# Substitutions in a minibinder designed against a HicA family toxin

The target was a type II toxin-antitoxin system HicA family toxin from the Patescibacteria group.

Target sequence: MGEYADVKRKKILRMLEWLKTQSGFSVDNGGDHQWVIRHIAWKRPFPISFKHEVMNKFILKELVGKIVATGVCTKEQFDEHLK

Starting minibinder sequence: SKKAEEAANAIMARLLAAAQALKKGIGTKKVEELLEKGEAEKYLDFENLKEKDVNSPVFERLFEKRMKKQPKKIQKLIKIFLAQMKEFLAGQAQ

A model of the two together, with the target as the first chain:
Amino acid sequence: MGEYADVKRKKILRMLEWLKTQSGFSVDNGGDHQWVIRHIAWKRPFPISFKHEVMNKFILKELVGKIVATGVCTKEQFDEHLK
Amino acid sequence: SKKAEEAANAIMARLLAAAQALKKGIGTKKVEELLEKGEAEKYLDFENLKEKDVNSPVFERLFEKRMKKQPKKIQKLIKIFLAQMKEFLAGQAQ
């Protein structure tokens, strides 16, 4: 599974700027090169590290699934924000 | 390099699954067998993965043993990805 294996930090940060404008979401600075994503339906926050250019694909894949599950967008719409 | 990242992610997934197998009391020899067979990934339960699962002395020894088998470029990527996972798990505990 190579999906999201080569997603750059810059694209993730751009997606986060879009996400924090969406109802139910917040994106806060968690310190030390970290963003913390929250949604009213989630039990726990979702921290995202941007310390390194490369991103762990399993963390990103998990994030995509949790975002799509809220109904804010489809997977296809989400992927458009990563282009 | 996409190939290096894919290899590092696959190895990291196997190691995370191994951490959860160790937590469940599956012995180290059995865990090593599962890793060699490529069957460890089925034990990955991302929702229940905790920071302590990847910080135990047994996991660290298993991690180091598997890392020595990899090219240096792959080793560097796996270390980055594990650090990211540890930070992720620590952040979720808050």

All structures and binding outcomes described here were predicted by computation, and none was measured.

## p.Arg66Gln

The substitution p.Arg66Gln, in helix 5 of the binder, outperformed the starting design in silico. Neither arginine nor glutamine made a consistent contact with the target, so the interface did not explain why removing this positive charge helped. The variant became the baseline, the best design so far, on which further substitutions were made and judged.

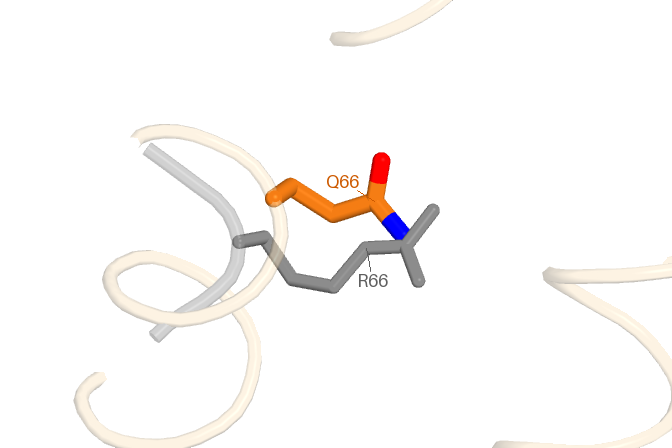
Close-up of p.Arg66Gln, with the old side chain in gray and the new one in orange; target residues, blue in other close-ups, are too distant to be drawn. These views use one predicted model apiece and draw its polar contacts as dashes; the text counts only contacts that most of the models share.

## p.Asn9Leu

With p.Asn9Leu in helix 1, predicted affinity rose sharply. Asparagine had rested against target Lys57 and hydrogen-bonded to its backbone, whereas leucine kept only the packing. Elsewhere, binder Glu5 gained a salt bridge to target Lys57 and lost one to Lys8, and binder Ile80 lost contact with target His52. Binder Glu47 was relieved of the like charge of target Glu62 and formed a salt bridge with Lys66 and a backbone hydrogen bond to Arg44.

Asparagine is a poor helix former, so its replacement may have steadied helix 1 and helped the binder settle on the target. Leu9 was carried forward.

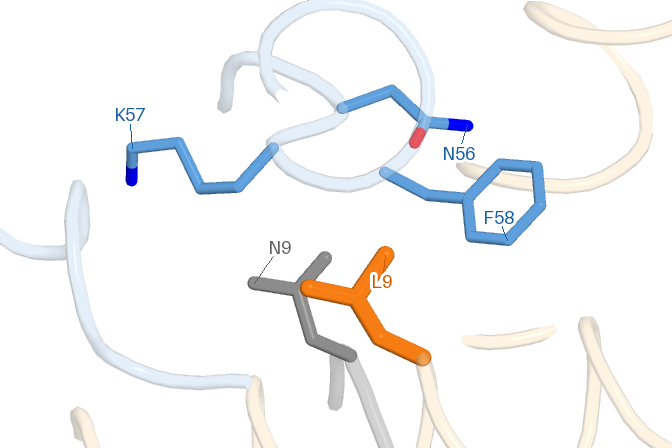
The binder substitution p.Asn9Leu beside target Asn56, Lys57 and Phe58.

## p.Gln92Phe

Near the end of helix 6, p.Gln92Phe was predicted to weaken binding greatly. Glutamine had hydrogen-bonded to target Arg44 and the backbone of Pro45 while lying against Arg44 and Pro47. Phenylalanine touched all three residues, but its ring could supply neither bond. New packing of binder Phe46 with the target's own Phe46, and of binder Glu87 with target His52, did not compensate. This site appeared to need a polar side chain, and Gln92 was retained.

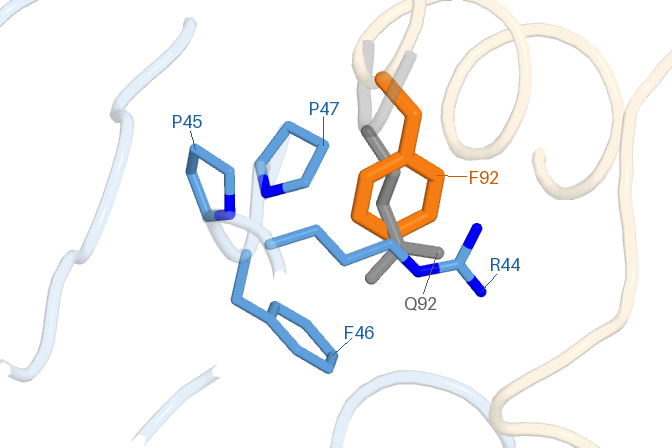
Close-up of p.Gln92Phe with target Arg44, Pro45, Phe46 and Pro47.

## p.Ala13Val

The helix 1 variant p.Ala13Val outperformed the baseline in silico. Both side chains lay against target Phe58, and the larger valine plausibly covered more of the nonpolar ring. The gain came despite the loss of the salt bridge between binder Glu5 and target Lys57. Val13 joined the baseline.

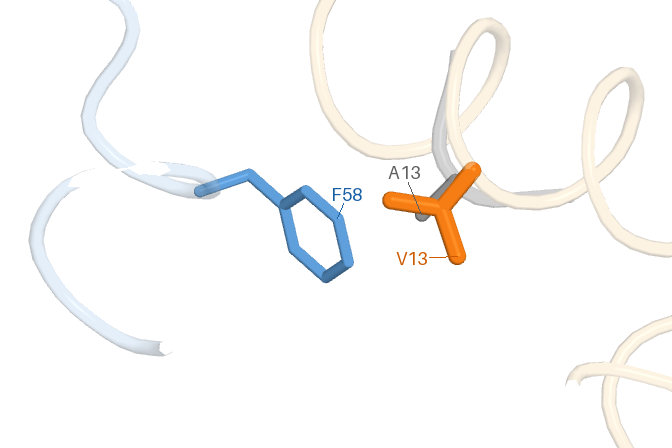
The binder substitution p.Ala13Val next to target Phe58.

## p.Gln84His

Predicted affinity was essentially unchanged by p.Gln84His in helix 6. Glutamine had contacted target His52 and Asn56 and hydrogen-bonded to the backbone of Val54 and Asn56. Histidine gave up those bonds but extended its packing to target Ser49 and Ile59. Binder Ile80, Phe81 and Glu87 also gained contacts with target Glu53, Met55 and Ser49, respectively, while binder Leu9 parted from target Lys57. Broader contact may have offset the lost hydrogen bonds. The baseline kept Gln84.

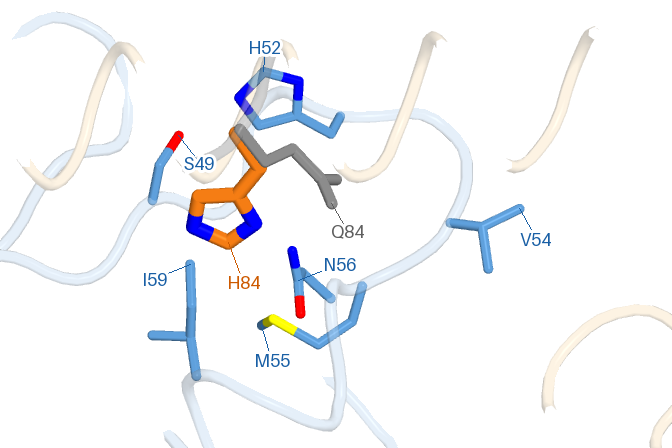
Close-up of p.Gln84His among target Ser49, His52, Val54, Met55, Asn56 and Ile59.

## p.Lys50Met

The loop substitution p.Lys50Met performed about as well as the baseline in silico. Lysine had only grazed target Arg44, whereas the uncharged methionine settled against it, and binder Val13 gained a contact with target Met1. Removing a positive charge near an arginine can relieve repulsion, but the two side chains had perhaps interacted too little for this to matter. The substitution was not kept.

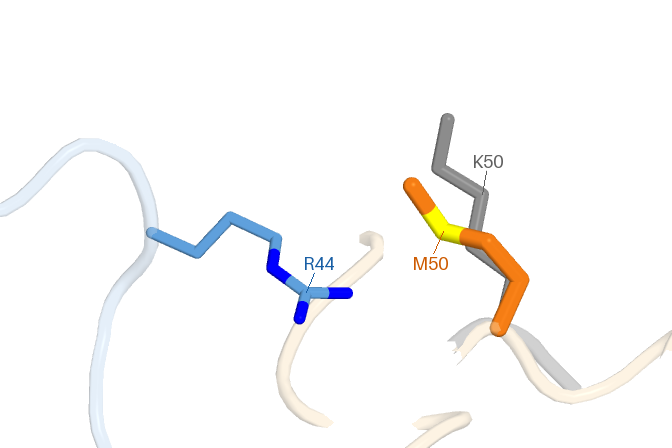
The binder substitution p.Lys50Met beside target Arg44.

## p.Phe88Asp

Predicted affinity fell steeply with p.Phe88Asp in helix 6. Phenylalanine had occupied a hydrophobic patch formed by target Phe46, Pro47 and Ile59. The variant could not be placed reliably on the target, so its contacts were unknown. A short, charged side chain would probably have left the patch poorly covered and been costly to bury. Phe88 stayed in the baseline.

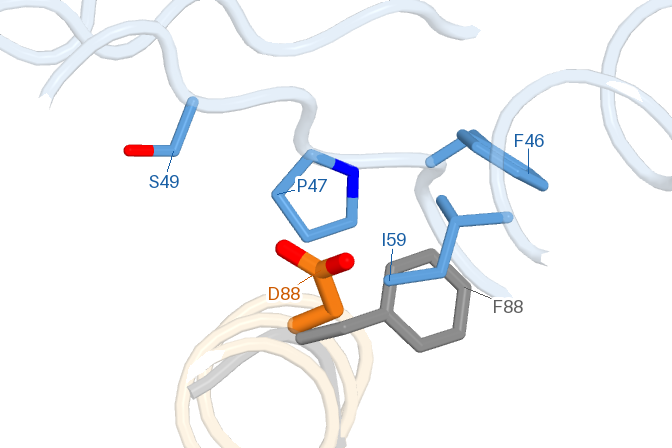
The p.Phe88Asp variant laid onto the earlier design's pose, with target Phe46, Pro47, Ser49 and Ile59.

## p.Ile80Leu

Also in helix 6, p.Ile80Leu was predicted to strengthen binding. Isoleucine had made no lasting target contact in the baseline, while leucine reached target His52. Packing also appeared between binder Glu5 and target Val54, and between the Phe46 residues of the two chains. Because these side chains are isomers, the gain probably reflected shape: leucine branches farther from the backbone and is more easily accommodated in a helix. This variant became the new baseline.

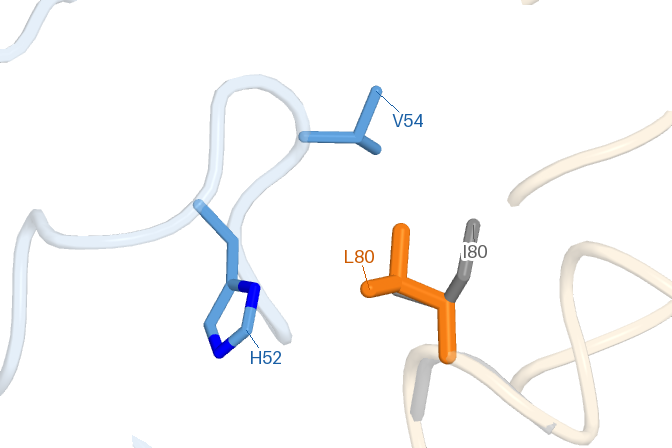
Close-up of p.Ile80Leu with target His52 and Val54.

## p.Leu80Tyr

A further substitution at that position, p.Leu80Tyr, left predicted affinity about level. In place of leucine's contact with target His52, tyrosine lay against Val54 and hydrogen-bonded to the backbone of Glu53 and Val54. Binder Glu87 gained a salt bridge with target Lys51, but binder Glu5 and Leu9 lost their packing with target Val54 and Lys57. Gains along helix 6 may thus have been cancelled by losses along helix 1. Leu80 was retained.

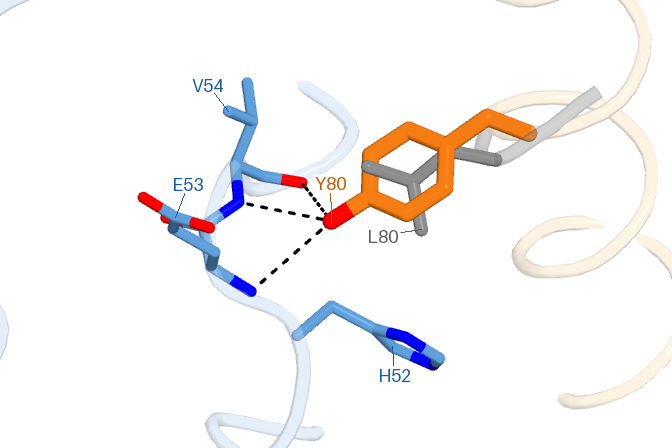
The binder substitution p.Leu80Tyr near target His52, Glu53 and Val54.

## p.Phe46Leu

In the binder's loop, p.Phe46Leu made no appreciable difference to predicted binding. Leucine preserved the backbone hydrogen bond to target Arg44 and the packing against Phe58 and Glu62, losing only the contact with target Phe46. A smaller hydrophobic side chain therefore seemed sufficient here. As it offered no advantage, the baseline kept phenylalanine.

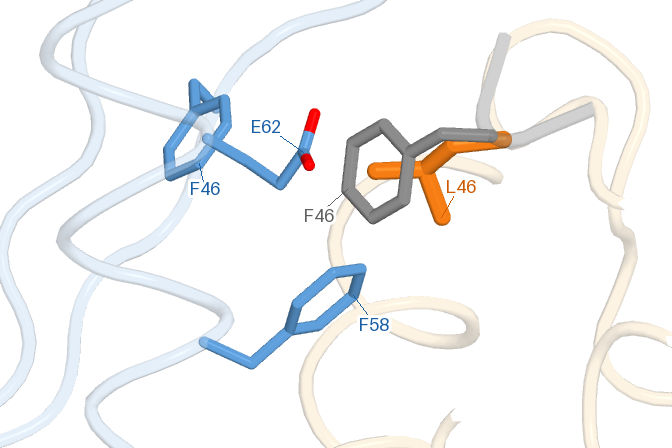
The binder substitution p.Phe46Leu with the target's Phe46, Phe58 and Glu62.

## p.Glu47Ile

The neighboring loop variant, p.Glu47Ile, underperformed in silico. Isoleucine kept the backbone hydrogen bond to target Arg44 but could not replace glutamate's salt bridge with target Lys66. Binder Leu49 also lost its backbone hydrogen bond to target Arg44, and the two Phe46 residues separated. The charge pair may have helped hold the whole loop against the target. Glu47 was retained.

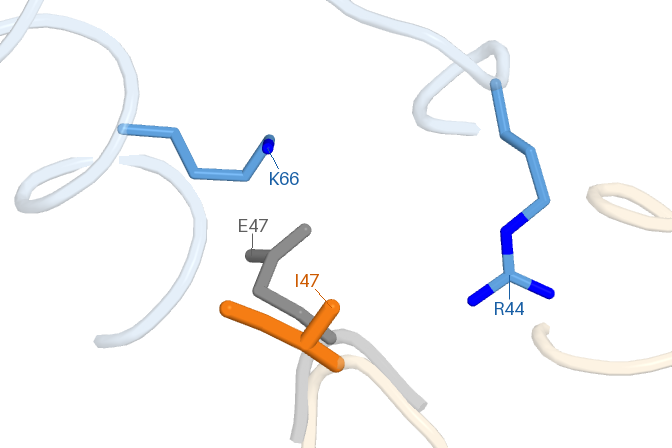
Close-up of p.Glu47Ile with target Arg44 and Lys66.

## p.Phe88Trp

Enlarging the aromatic side chain in helix 6 through p.Phe88Trp was predicted to weaken binding. Tryptophan contacted target Phe46, Pro47 and Ile59, as phenylalanine had, and even added a hydrogen bond to the Pro47 backbone. The contacts alone did not account for the decline, although the bulkier indole may have fitted the patch less well. The variant was set aside.

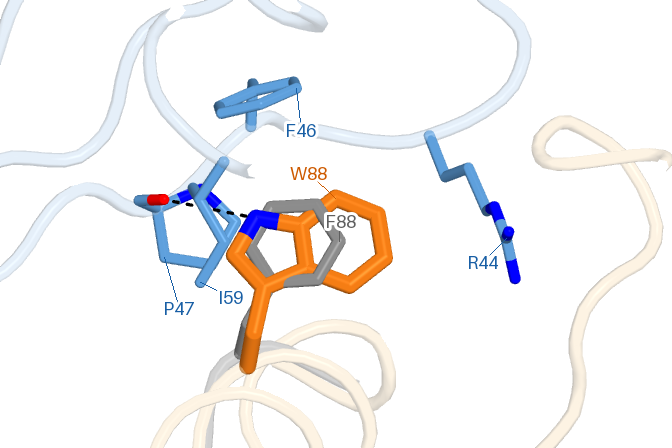
The binder substitution p.Phe88Trp among target Arg44, Phe46, Pro47 and Ile59.

## p.Leu9Glu

The helix 1 variant p.Leu9Glu roughly matched the baseline in silico. Glutamate kept leucine's contact with target Lys57, added contacts with Met1 and Phe58, and hydrogen-bonded to the Phe58 backbone, while packing between the two Phe46 residues was lost. Since a charged residue served about as well as leucine, hydrophobicity alone was unlikely to explain the earlier gain over asparagine. Both residues favor helices more than asparagine does, which offered a more consistent interpretation. Leu9 remained in place.

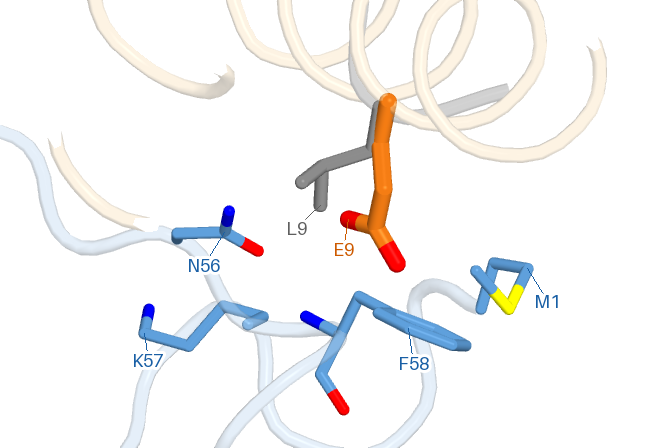
Close-up of p.Leu9Glu with target Met1, Asn56, Lys57 and Phe58.

## p.Phe88Tyr

Predicted affinity fell when p.Phe88Tyr added a hydroxyl group to the ring in helix 6. Tyrosine still lay against target Phe46, Pro47 and Ile59. Binder Leu80 gained packing with target Val54, and binder Glu87 a salt bridge with target Lys51. However, the two Phe46 residues came apart, and binder Leu49 lost its backbone bond to target Arg44. Together with aspartate and tryptophan, this result suggested that the patch disfavored added polarity, and perhaps added bulk. Phe88 was again retained.

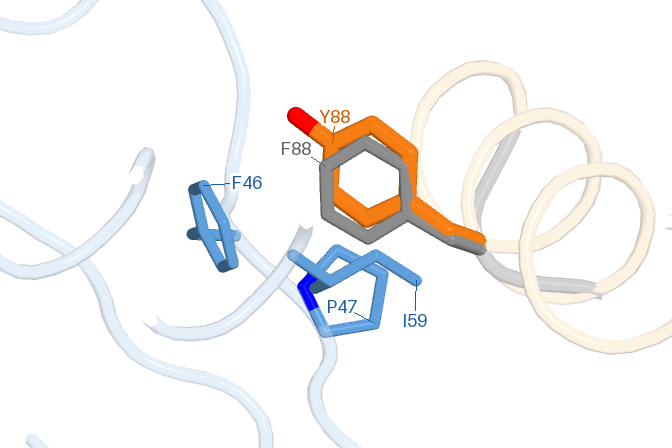
The binder substitution p.Phe88Tyr beside target Phe46, Pro47 and Ile59.

## p.Glu47Lys

The charge reversal p.Glu47Lys, in the loop, underperformed the baseline in silico. Lysine made no persistent target contact, forfeiting both the salt bridge with Lys66 and the backbone hydrogen bond to Arg44. Binder Leu44, Phe46 and Leu49 also lost contacts with target Phe58, Phe46 and Arg44, respectively, although binder Leu9 gained one with target Phe58. As with isoleucine, losing the negative charge probably loosened the loop, and repulsion from target Lys66 may have contributed. The substitution was discarded.

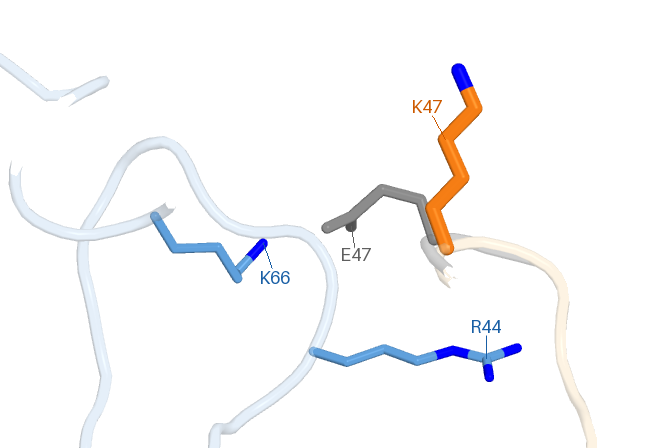
Close-up of p.Glu47Lys with target Arg44 and Lys66.

## p.Asn48His

With the loop substitution p.Asn48His, predicted affinity stayed about the same. Asparagine and histidine each only brushed target Arg44, so neither side chain seemed to contribute much to the interface. The baseline kept Asn48.

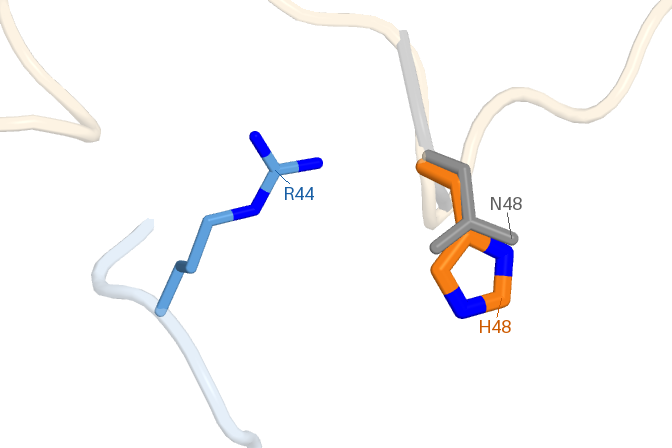
The binder substitution p.Asn48His near target Arg44.

## The final design and the features favored by the predictions

The best design combined p.Arg66Gln, p.Asn9Leu, p.Ala13Val and p.Ile80Leu. It far outperformed the starting design in silico, and its interface was predicted with confidence.

Final minibinder sequence: SKKAEEAALAIMVRLLAAAQALKKGIGTKKVEELLEKGEAEKYLDFENLKEKDVNSPVFERLFEKQMKKQPKKIQKLIKLFLAQMKEFLAGQAQ

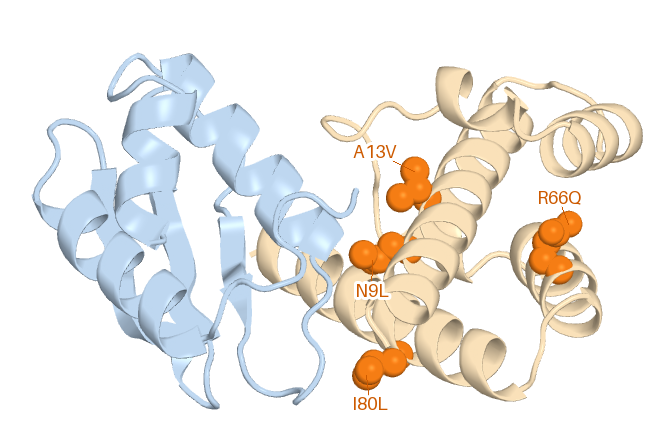
The whole final complex, with the target in pale blue, the binder in pale orange and the side chains that differ from the start as orange spheres.

The modelled interface rested on helix 6, helix 1 and the loop around binder position 47. In helix 6, the predictions favored phenylalanine at position 88, against target Phe46, Pro47 and Ile59, and a hydrogen-bonding glutamine at 92, beside target Arg44 and Pro45. Position 80 did better with leucine than isoleucine, and tyrosine matched leucine, while 84 accepted glutamine or histidine. Binder Phe81 contacted target Val54 and Asn56, and binder Met85 contacted target Phe58 and Ile59, but neither was varied.

In helix 1, the predictions favored a good helix former, leucine or glutamate, at position 9 beside target Lys57, and valine over alanine at 13 against target Phe58. In the loop, they favored glutamate at 47, paired with target Lys66, whereas binder positions 46, 48 and 50 each tolerated the one alternative tried.

The changes to avoid, according to the predictions, were a charged, more polar or larger residue at binder position 88, a nonpolar ring at 92, and loss of the negative charge at 47. Additional contacts did not reliably raise predicted affinity, and the favored designs kept the chemistry of these three positions matched to the target.